Client: The target is a YHS domain-containing protein from a Chloroflexota bacterium.

Target sequence: MHHEQQSHHGDNVAIDPVCGMTPDRETARAKGLTSTYKGVEYVFCGKGCKLDFEENPERYLDPNYIPSM

Starting nanobody: QVQLVESGGGSAQPGGSLRLSCAVSGSIDNIHRVGWFRQAPGKQRELVARIRASDGGTNYADSVKGRFTISRDNGWNTVYLQSNSLKPEDSAVYYCNVLKFDPYDYYDYDYWGQGTQVTVSS

Here is the predicted structure of the unmutated complex.
């Protein structure tokens, strides 16, 4: 008997890199509010944040960027 | 809800200019961005220009950079697209768009006008 396979553990909460809110990852996926950049899946609270990220991902991943709505 | 009414479309010669306007009425709370899209026959609707509300940042499709300028009045009541150096490839129906975030149900709502035709003779 073996229980090592879990597809959903501890990572269903994420931080929207644009606004700093914490959308539920499964909810964001269902709404199409995700974007994969350089192999990493980012999730968003809304379409506006997704669009802002996709236009310039490096802006929002810069450690000096301060998330805002 | 938001209502959008475009105007200023019409016919132009190559090299000419048109100024498109979008009158915005209704609730303008929580606008995330405003923009102009266009759709030519047989093509997908494409972004032409947009203004992000948070910082005023603009973005343009590569095909219009240096020729088109998006702007707005101070109160978001009117959004403009100054379309210079027009080419036959710019012929399309132009749509004004507002993306508005509703913080109570965490949804973005797109609002669209009915469009204004721009035709540049070949």
């Amino acid at each position: 008997m073996h229980h090592e396979q879990q597809s959903h553990h501890g990572d269903n909460v994420a931080i929207d890199p644009v606004c700093g809110m914490t959308p539920d990852r499964e909810t964001a996926r269902a709404k199409g509010l995700t974007s994969t950049y350089k192999g990493v899946e980012y999730v968003f609270c809304g379409k506006g944040c997704k669009l802002d990220f996709e236009e310039n991902p490096e802006r929002y991943l810069d450690p000096n960027y301060i998330p805002s709505m | 809800q938001v209502q959008l009414v475009e105007s200023g479309g019409g016919s132009a010669q190559p090299g000419g200019s048109l100024r498109l306007s979008c009158a915005v009425s209704g609730s303008i709370d929580n606008i995330h961005r405003v923009g102009w899209f266009r759709q030519a026959p047989g093509k997908q609707r494409e972004l032409v220009a947009r203004i992000r509300a948070s910082d005023g940042g603009t973005n343009y499709a590569d095909s219009v950079k240096g020729r088109f300028t998006i702007s707005r009045d101070n109160g978001w009541n009117t959004v403009y697209l100054q379309s210079n150096s027009l080419k036959p490839e710019d012929s399309a129906v132009y749509y004004c768009n507002v993306l508005k975030f509703d913080p109570y149900d965490y949804y973005d709502y797109d609002y669209w006008g009915q469009g204004t035709q721009v035709t540049v003779s070949s």

Consultant: Every structure and every change in binding discussed here is a computed prediction, not a measurement.

Client: Numbering each chain sequentially, the first variant has S54G in the binder's CDR2 and Y106R in CDR3. What happens?

Consultant: The starting design has no reliable placement on the target, so the old residues have no contacts to compare. Predicted affinity rises, and this becomes the working design. Gly54 makes a backbone-to-backbone hydrogen bond with target Met69, while Arg106 only grazes target Met21, Lys31 and Cys45. Glycine's flexibility may permit that bond, but neither substitution can be credited alone.

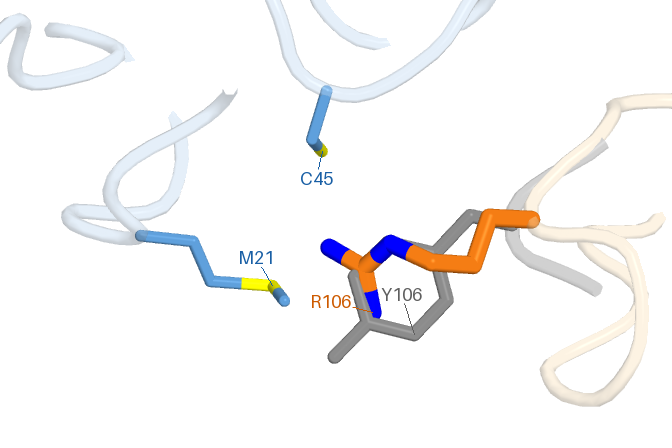
Y106R near target Met21 and Cys45, with the old side chain gray, the new one orange and target residues blue. The close-ups each come from a single predicted structure, whose polar contacts are dashed; only those that persist from model to model count as bonds in the text.

Client: In CDR1, His32 rests against target Gly48 and Cys49, hydrogen bonding to the Gly48 backbone and to Asp52. What does H32L do?

Consultant: Computed binding goes down. Leucine finds no lasting contact, probably in part because it cannot make those hydrogen bonds. Elsewhere, binder Asp55 gains a hydrogen bond to target Ser68, but binder Arg52 and Phe101 lose their packing against target Tyr60 and Met69, respectively.

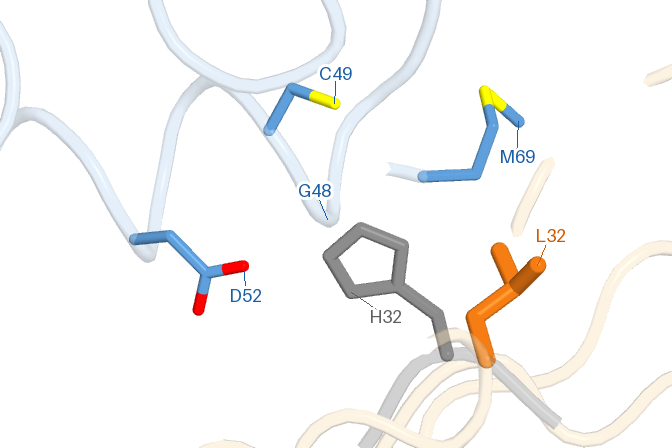
H32L with target Gly48, Cys49, Asp52 and Met69.

Client: What about D108S in CDR3? Asp108 lies against target Gly46 and Lys47 and hydrogen bonds to the lysine's backbone.

Consultant: Predicted affinity falls sharply, and the model can no longer place the binder with confidence. Serine may be too short to reach that backbone, and it removes a negative charge beside the lysine.

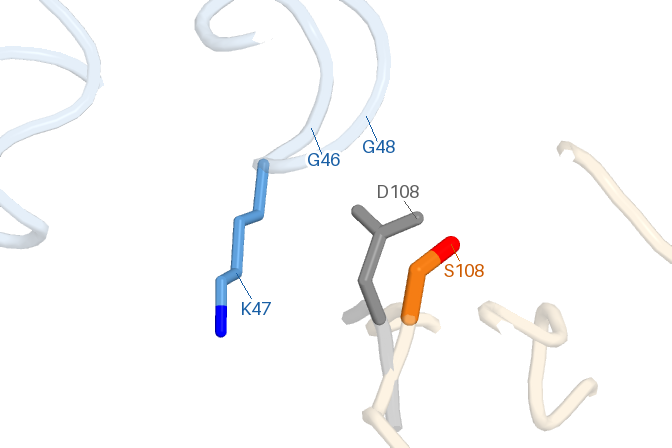
D108S overlaid on the earlier design's pose, with target Gly46, Lys47 and Gly48.

Client: H32A shrinks the side chain that meets target Gly48, Cys49 and Asp52. How does it fare?

Consultant: It is expected to be a much weaker binder, with no dependable pose. Alanine lacks both the ring and its polar atoms. Taken with leucine, this suggests that bulk and hydrogen bonding both matter here.

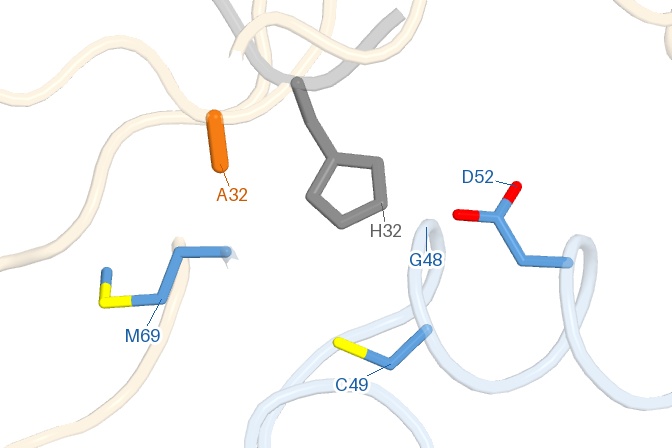
H32A beside target Gly48, Cys49, Asp52 and Met69.

Client: Arg52 in CDR2 forms a salt bridge with target Asp52, packs against it and Tyr60, and hydrogen bonds to the side chain and backbone of target Ser68. It also sits near the like charge of target Arg59. What comes of R52F?

Consultant: Computed binding drops steeply, leaving no trustworthy pose. Phenylalanine removes any repulsion, but losing the salt bridge and hydrogen bonds probably costs far more.

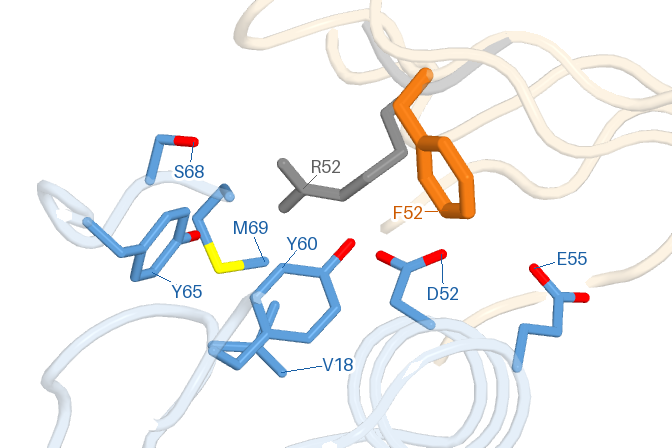
R52F overlaid on the earlier pose, with target Asp52, Tyr60 and Ser68 among the residues shown.

Client: Suppose R52Y replaces that arginine while D110L, in CDR3, replaces an aspartate that pairs with target Lys47?

Consultant: By the model, that variant is far less likely to bind, and its placement is uncertain. Both substitutions remove a salt bridge, so this result cannot divide the blame.

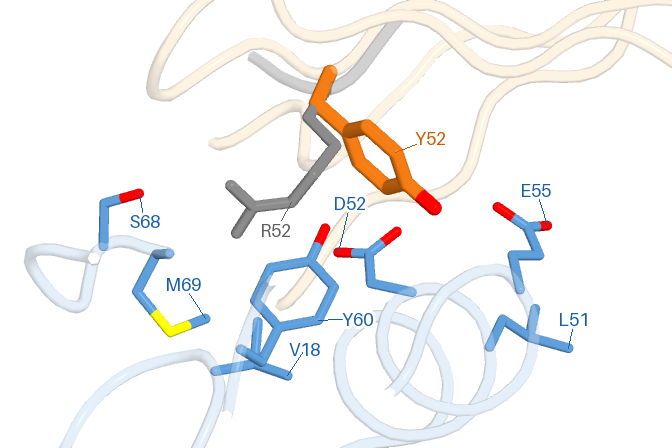
R52Y from the double variant, overlaid on the earlier pose near target Asp52, Tyr60 and Ser68.

Client: And R52Y alone, at the contact with target Asp52, Tyr60 and Ser68?

Consultant: It is expected to reduce affinity greatly, again without a reliable pose. Replacing the arginine is therefore enough, even with binder Asp110 intact. Tyrosine's hydroxyl apparently cannot stand in for a charged group that donates several hydrogen bonds.

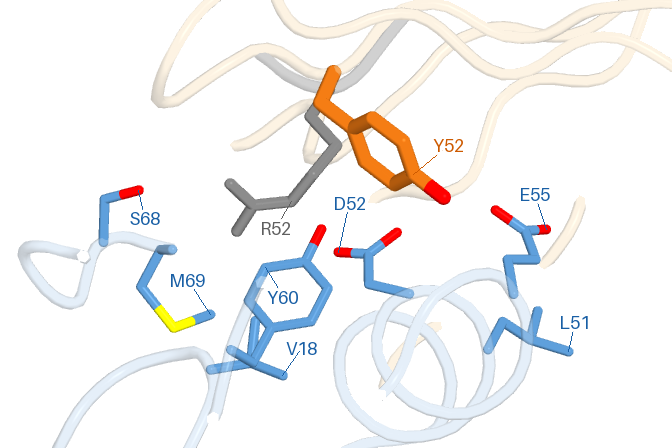
R52Y alone, overlaid on the earlier pose near target Asp52, Tyr60 and Ser68.

Client: Binder Gly54 bonds to the backbone of target Met69, and its neighbor Asp55 forms a salt bridge with target Arg59. What do G54V and D55G do together?

Consultant: Predicted affinity falls a long way, and no convincing complex emerges. Branched valine may restrict the loop's shape, while glycine gives up the charge pair. Either or both could be responsible.

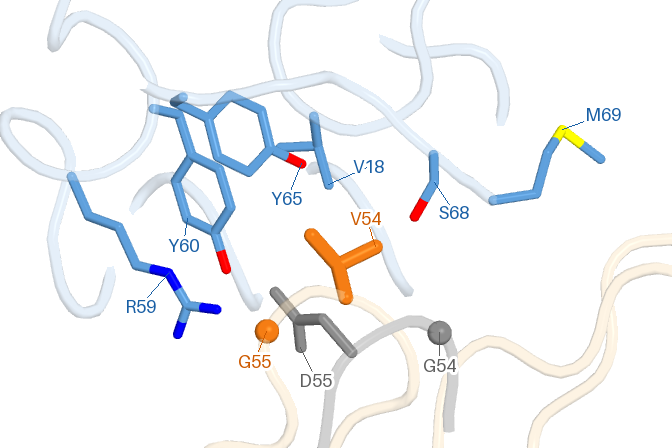
G54V and D55G near target Arg59, Ser68 and Met69.

Client: H32Y puts a different ring where histidine touches target Gly48, Cys49 and Asp52. What is the prediction?

Consultant: Computed binding goes up, and H32Y joins the working design. Tyr32 keeps the packing against target Gly48 and Cys49 and a hydrogen bond to Asp52, and now also presses against Asp52 and Met69. The hydrogen bond to the Gly48 backbone goes, and binder Arg52 loses its packing against target Tyr60 and its closeness to Arg59. The larger ring probably fills the site better while retaining a polar tip.

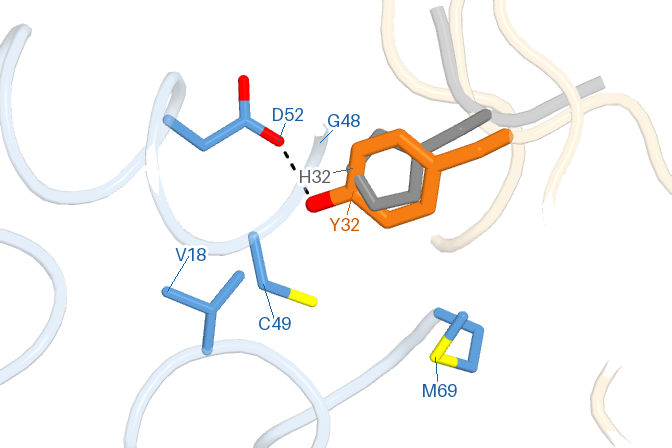
H32Y with target Val18, Gly48, Cys49, Asp52 and Met69.

Client: Next door in CDR1, Arg33 leans on target Leu51 and forms salt bridges with target Asp52 and Glu55. How does R33F compare?

Consultant: It is expected to be a weaker binder. Phe33 lies against target Gly48, Leu51 and Asp52 but cannot pair with the acids. Binder Arg50 also loses its bonds to target Asp52 and Tyr60, and framework Leu47 leaves target Glu55. Packing seems a poor exchange for charge on this acidic helix.

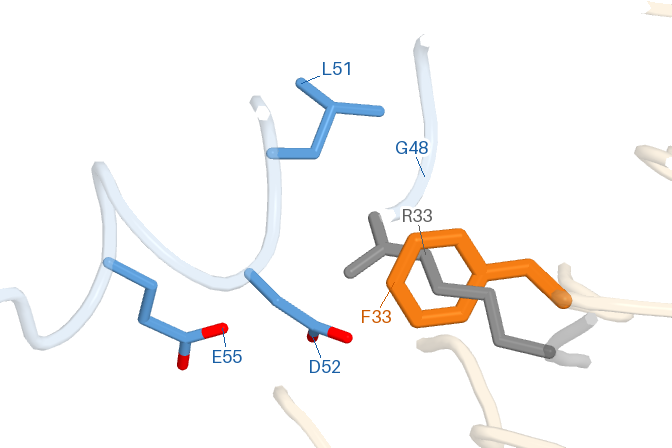
R33F with target Gly48, Leu51, Asp52 and Glu55.

Client: In CDR3, Phe101 covers target Cys45, Gly46 and Met69, and Asp110 pairs with target Lys47. What about F101W with D110G?

Consultant: Computed binding goes down heavily, and the pose becomes uncertain. Tryptophan may be too large, and glycine removes the salt bridge, but the two effects cannot be separated.

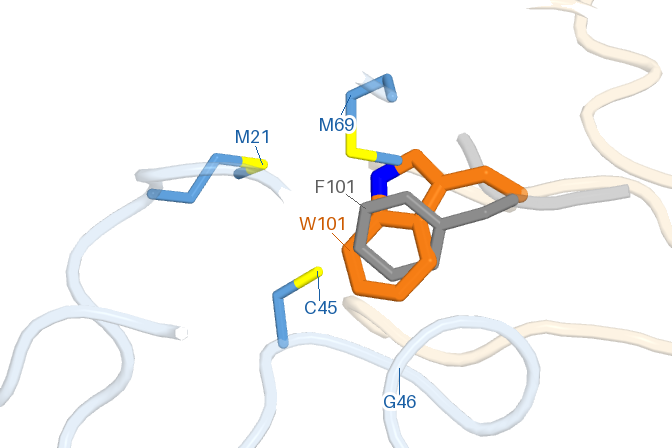
F101W overlaid on the earlier pose, with target Met21, Cys45, Gly46 and Met69.

Client: Y32H and F101L change the two binder rings that touch target Met69. What follows?

Consultant: The model finds this variant far less likely to bind and cannot settle on a pose. Histidine supports a pose in the earlier working design, which differs from this variant only at position 101, so F101L is implicated. Leucine probably cannot reproduce phenylalanine's broad, flat contact.

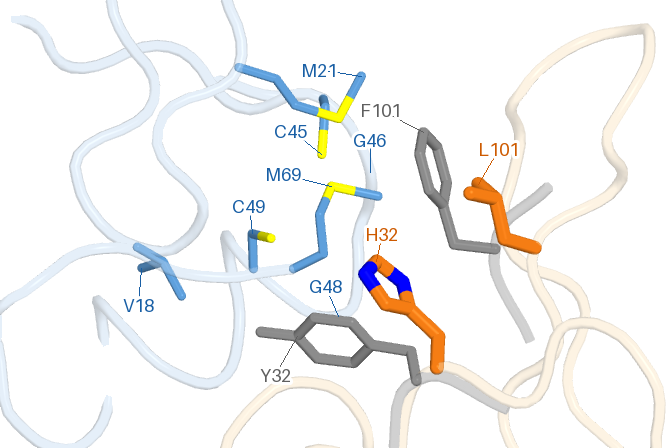
Y32H and F101L near target Cys45, Gly46, Gly48, Cys49 and Met69.

Client: Gly57 in CDR2 only brushes target Arg59. Does G57A matter?

Consultant: It is expected to enhance affinity, and it is carried into the working design. Ala57 still makes only glancing contact, while binder Arg52 again lies against target Tyr60 and near Arg59. Alanine's own contacts do not explain the gain, though it may steady the loop.

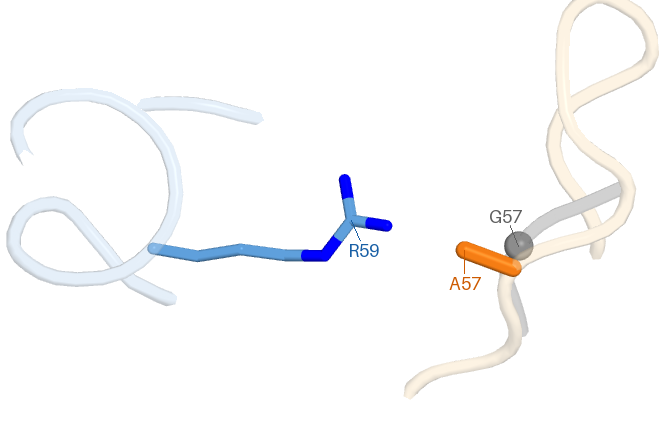
G57A beside target Arg59.

Client: What of D55Q, where the binder's aspartate forms a salt bridge with target Arg59?

Consultant: Predicted affinity falls steeply, with no secure placement. Glutamine is longer and neutral, which suggests that this position needs the negative charge, the shorter reach or both.

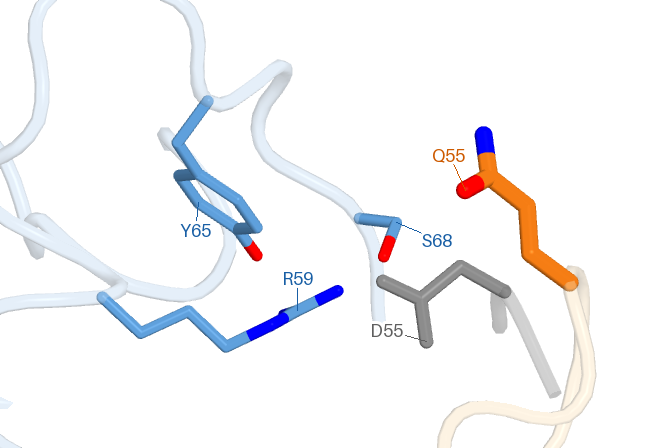
D55Q overlaid on the earlier pose, with target Arg59, Tyr65 and Ser68.

Client: R33L puts leucine where arginine meets target Leu51, Asp52 and Glu55. How does that go?

Consultant: A much weaker binder is expected, and its pose is unresolved. Like phenylalanine, leucine is uncharged, so the missing salt bridges are the likely common cause.

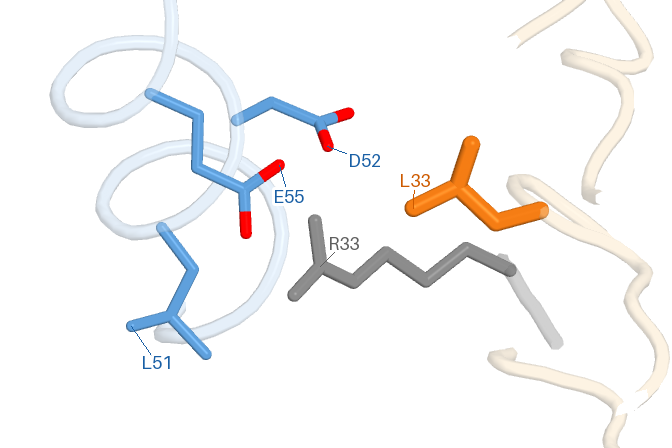
R33L with target Leu51, Asp52 and Glu55.

Client: And R52Q, replacing the arginine that bonds to target Asp52 and Ser68 and rests against Tyr60?

Consultant: Computed binding goes far down, and no reliable complex remains. Glutamine can hydrogen bond, but it is shorter and uncharged, so polarity alone appears insufficient.

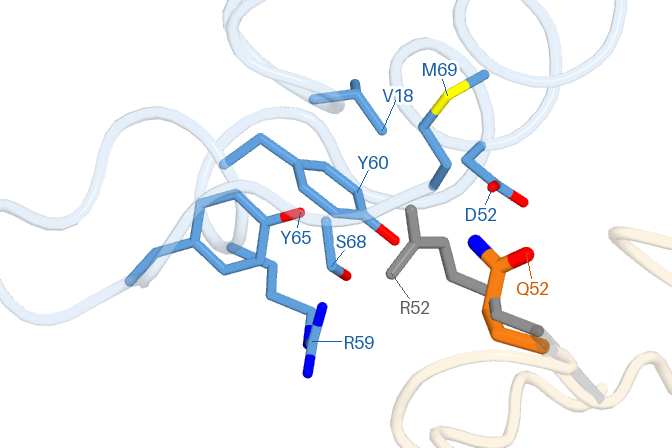
R52Q overlaid on the earlier pose near target Asp52, Arg59, Tyr60 and Ser68.

Client: R52F with D110N changes the binder's salt bridge partners for target Asp52 and Lys47. What is the result?

Consultant: The pair is expected to reduce affinity severely, and the model offers no firm pose. R52F alone does the same in an earlier working design, so this says little about asparagine at position 110.

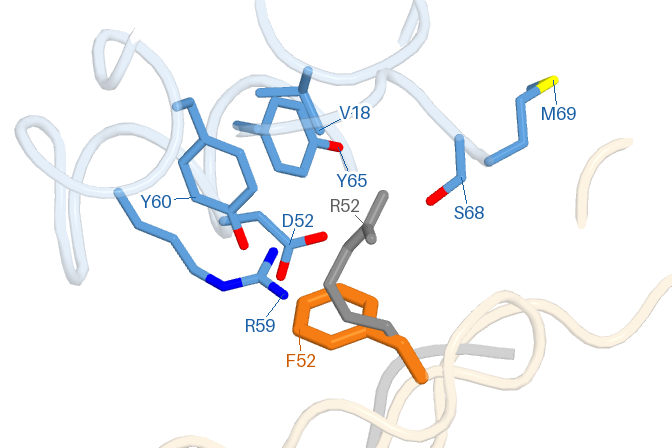
R52F from the double variant, overlaid on the earlier pose near target Asp52, Arg59, Tyr60 and Ser68.

Client: How about D108Q, at the aspartate that sits against target Gly46 and bonds to the backbone of Lys47?

Consultant: By the model, binding is much less likely, with no clear placement. Neither shorter serine nor longer glutamine replaces aspartate, which suggests that its charge and geometry suit this spot.

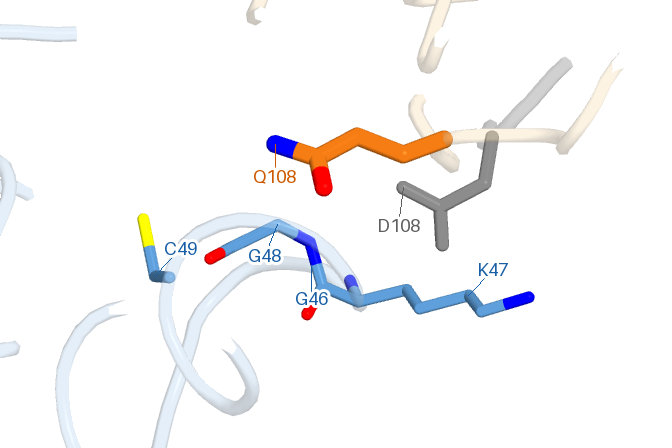
D108Q overlaid on the earlier pose, with target Gly46, Lys47, Gly48 and Cys49.

Client: Binder Ala57 lightly touches target Arg59. What does A57E do?

Consultant: Predicted affinity falls, so alanine stays. Glu57 does form a salt bridge with target Arg59 and a hydrogen bond to Tyr60, and binder Asp55 gains a hydrogen bond to target Ser68. However, binder Arg50 loses its salt bridge with target Glu55, and binder Arg52 no longer packs against target Tyr60 or sits near Arg59. The new bonds may come at the expense of a better existing arrangement.

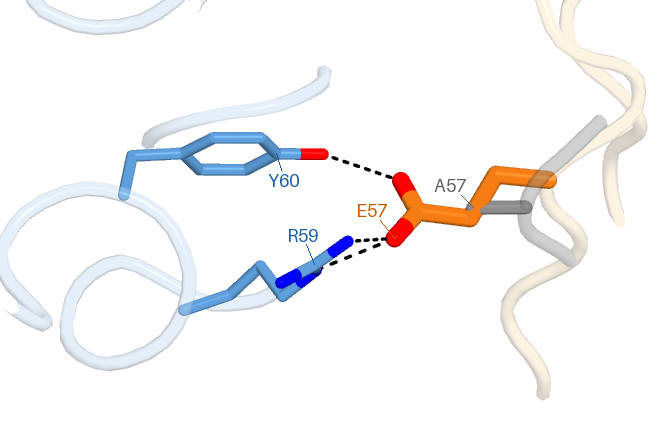
A57E with target Arg59 and Tyr60.

Client: Which design comes out best overall?

Consultant: The one carrying H32Y, S54G, G57A and Y106R. It is expected to be a far stronger binder than the start, and its interface is predicted with confidence.

Final sequence: QVQLVESGGGSAQPGGSLRLSCAVSGSIDNIYRVGWFRQAPGKQRELVARIRAGDGATNYADSVKGRFTISRDNGWNTVYLQSNSLKPEDSAVYYCNVLKFDPYDRYDYDYWGQGTQVTVSS

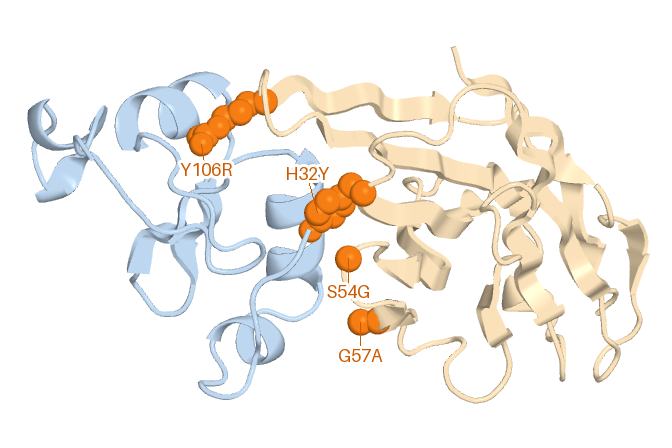
The whole final complex, with the target pale blue, the binder pale orange and side chains that differ from the start as orange spheres.

Client: What does this target want from a binder?

Consultant: The predictions favor matched charges. Binder Arg33 and Arg50 pair with target Asp52 and Glu55, while binder Arg52 links target Asp52, Tyr60 and Ser68. Aspartates suit the target's basic residues, with binder Asp55 facing Arg59, and binder Asp108 and Asp110 meeting the backbone and charge of Lys47. The case for Arg50 and Asp110 rests mainly on contacts, since neither is changed alone.

They also favor two aromatic rings around target Met69 and the stretch from Cys45 to Cys49: a hydrogen-bonding tyrosine at binder position 32 and phenylalanine at 101. Binder Leu99 adds packing against target Lys47, as Pro103 and Arg106 do against target Met21. In CDR2, the preferred design keeps small residues, glycine at 54 and alanine at 57.

The predictions argue against neutral replacements at binder positions 33, 52, 55 and 108, against aliphatic side chains in place of the two rings, and against adding a salt bridge that disturbs the contacts around it.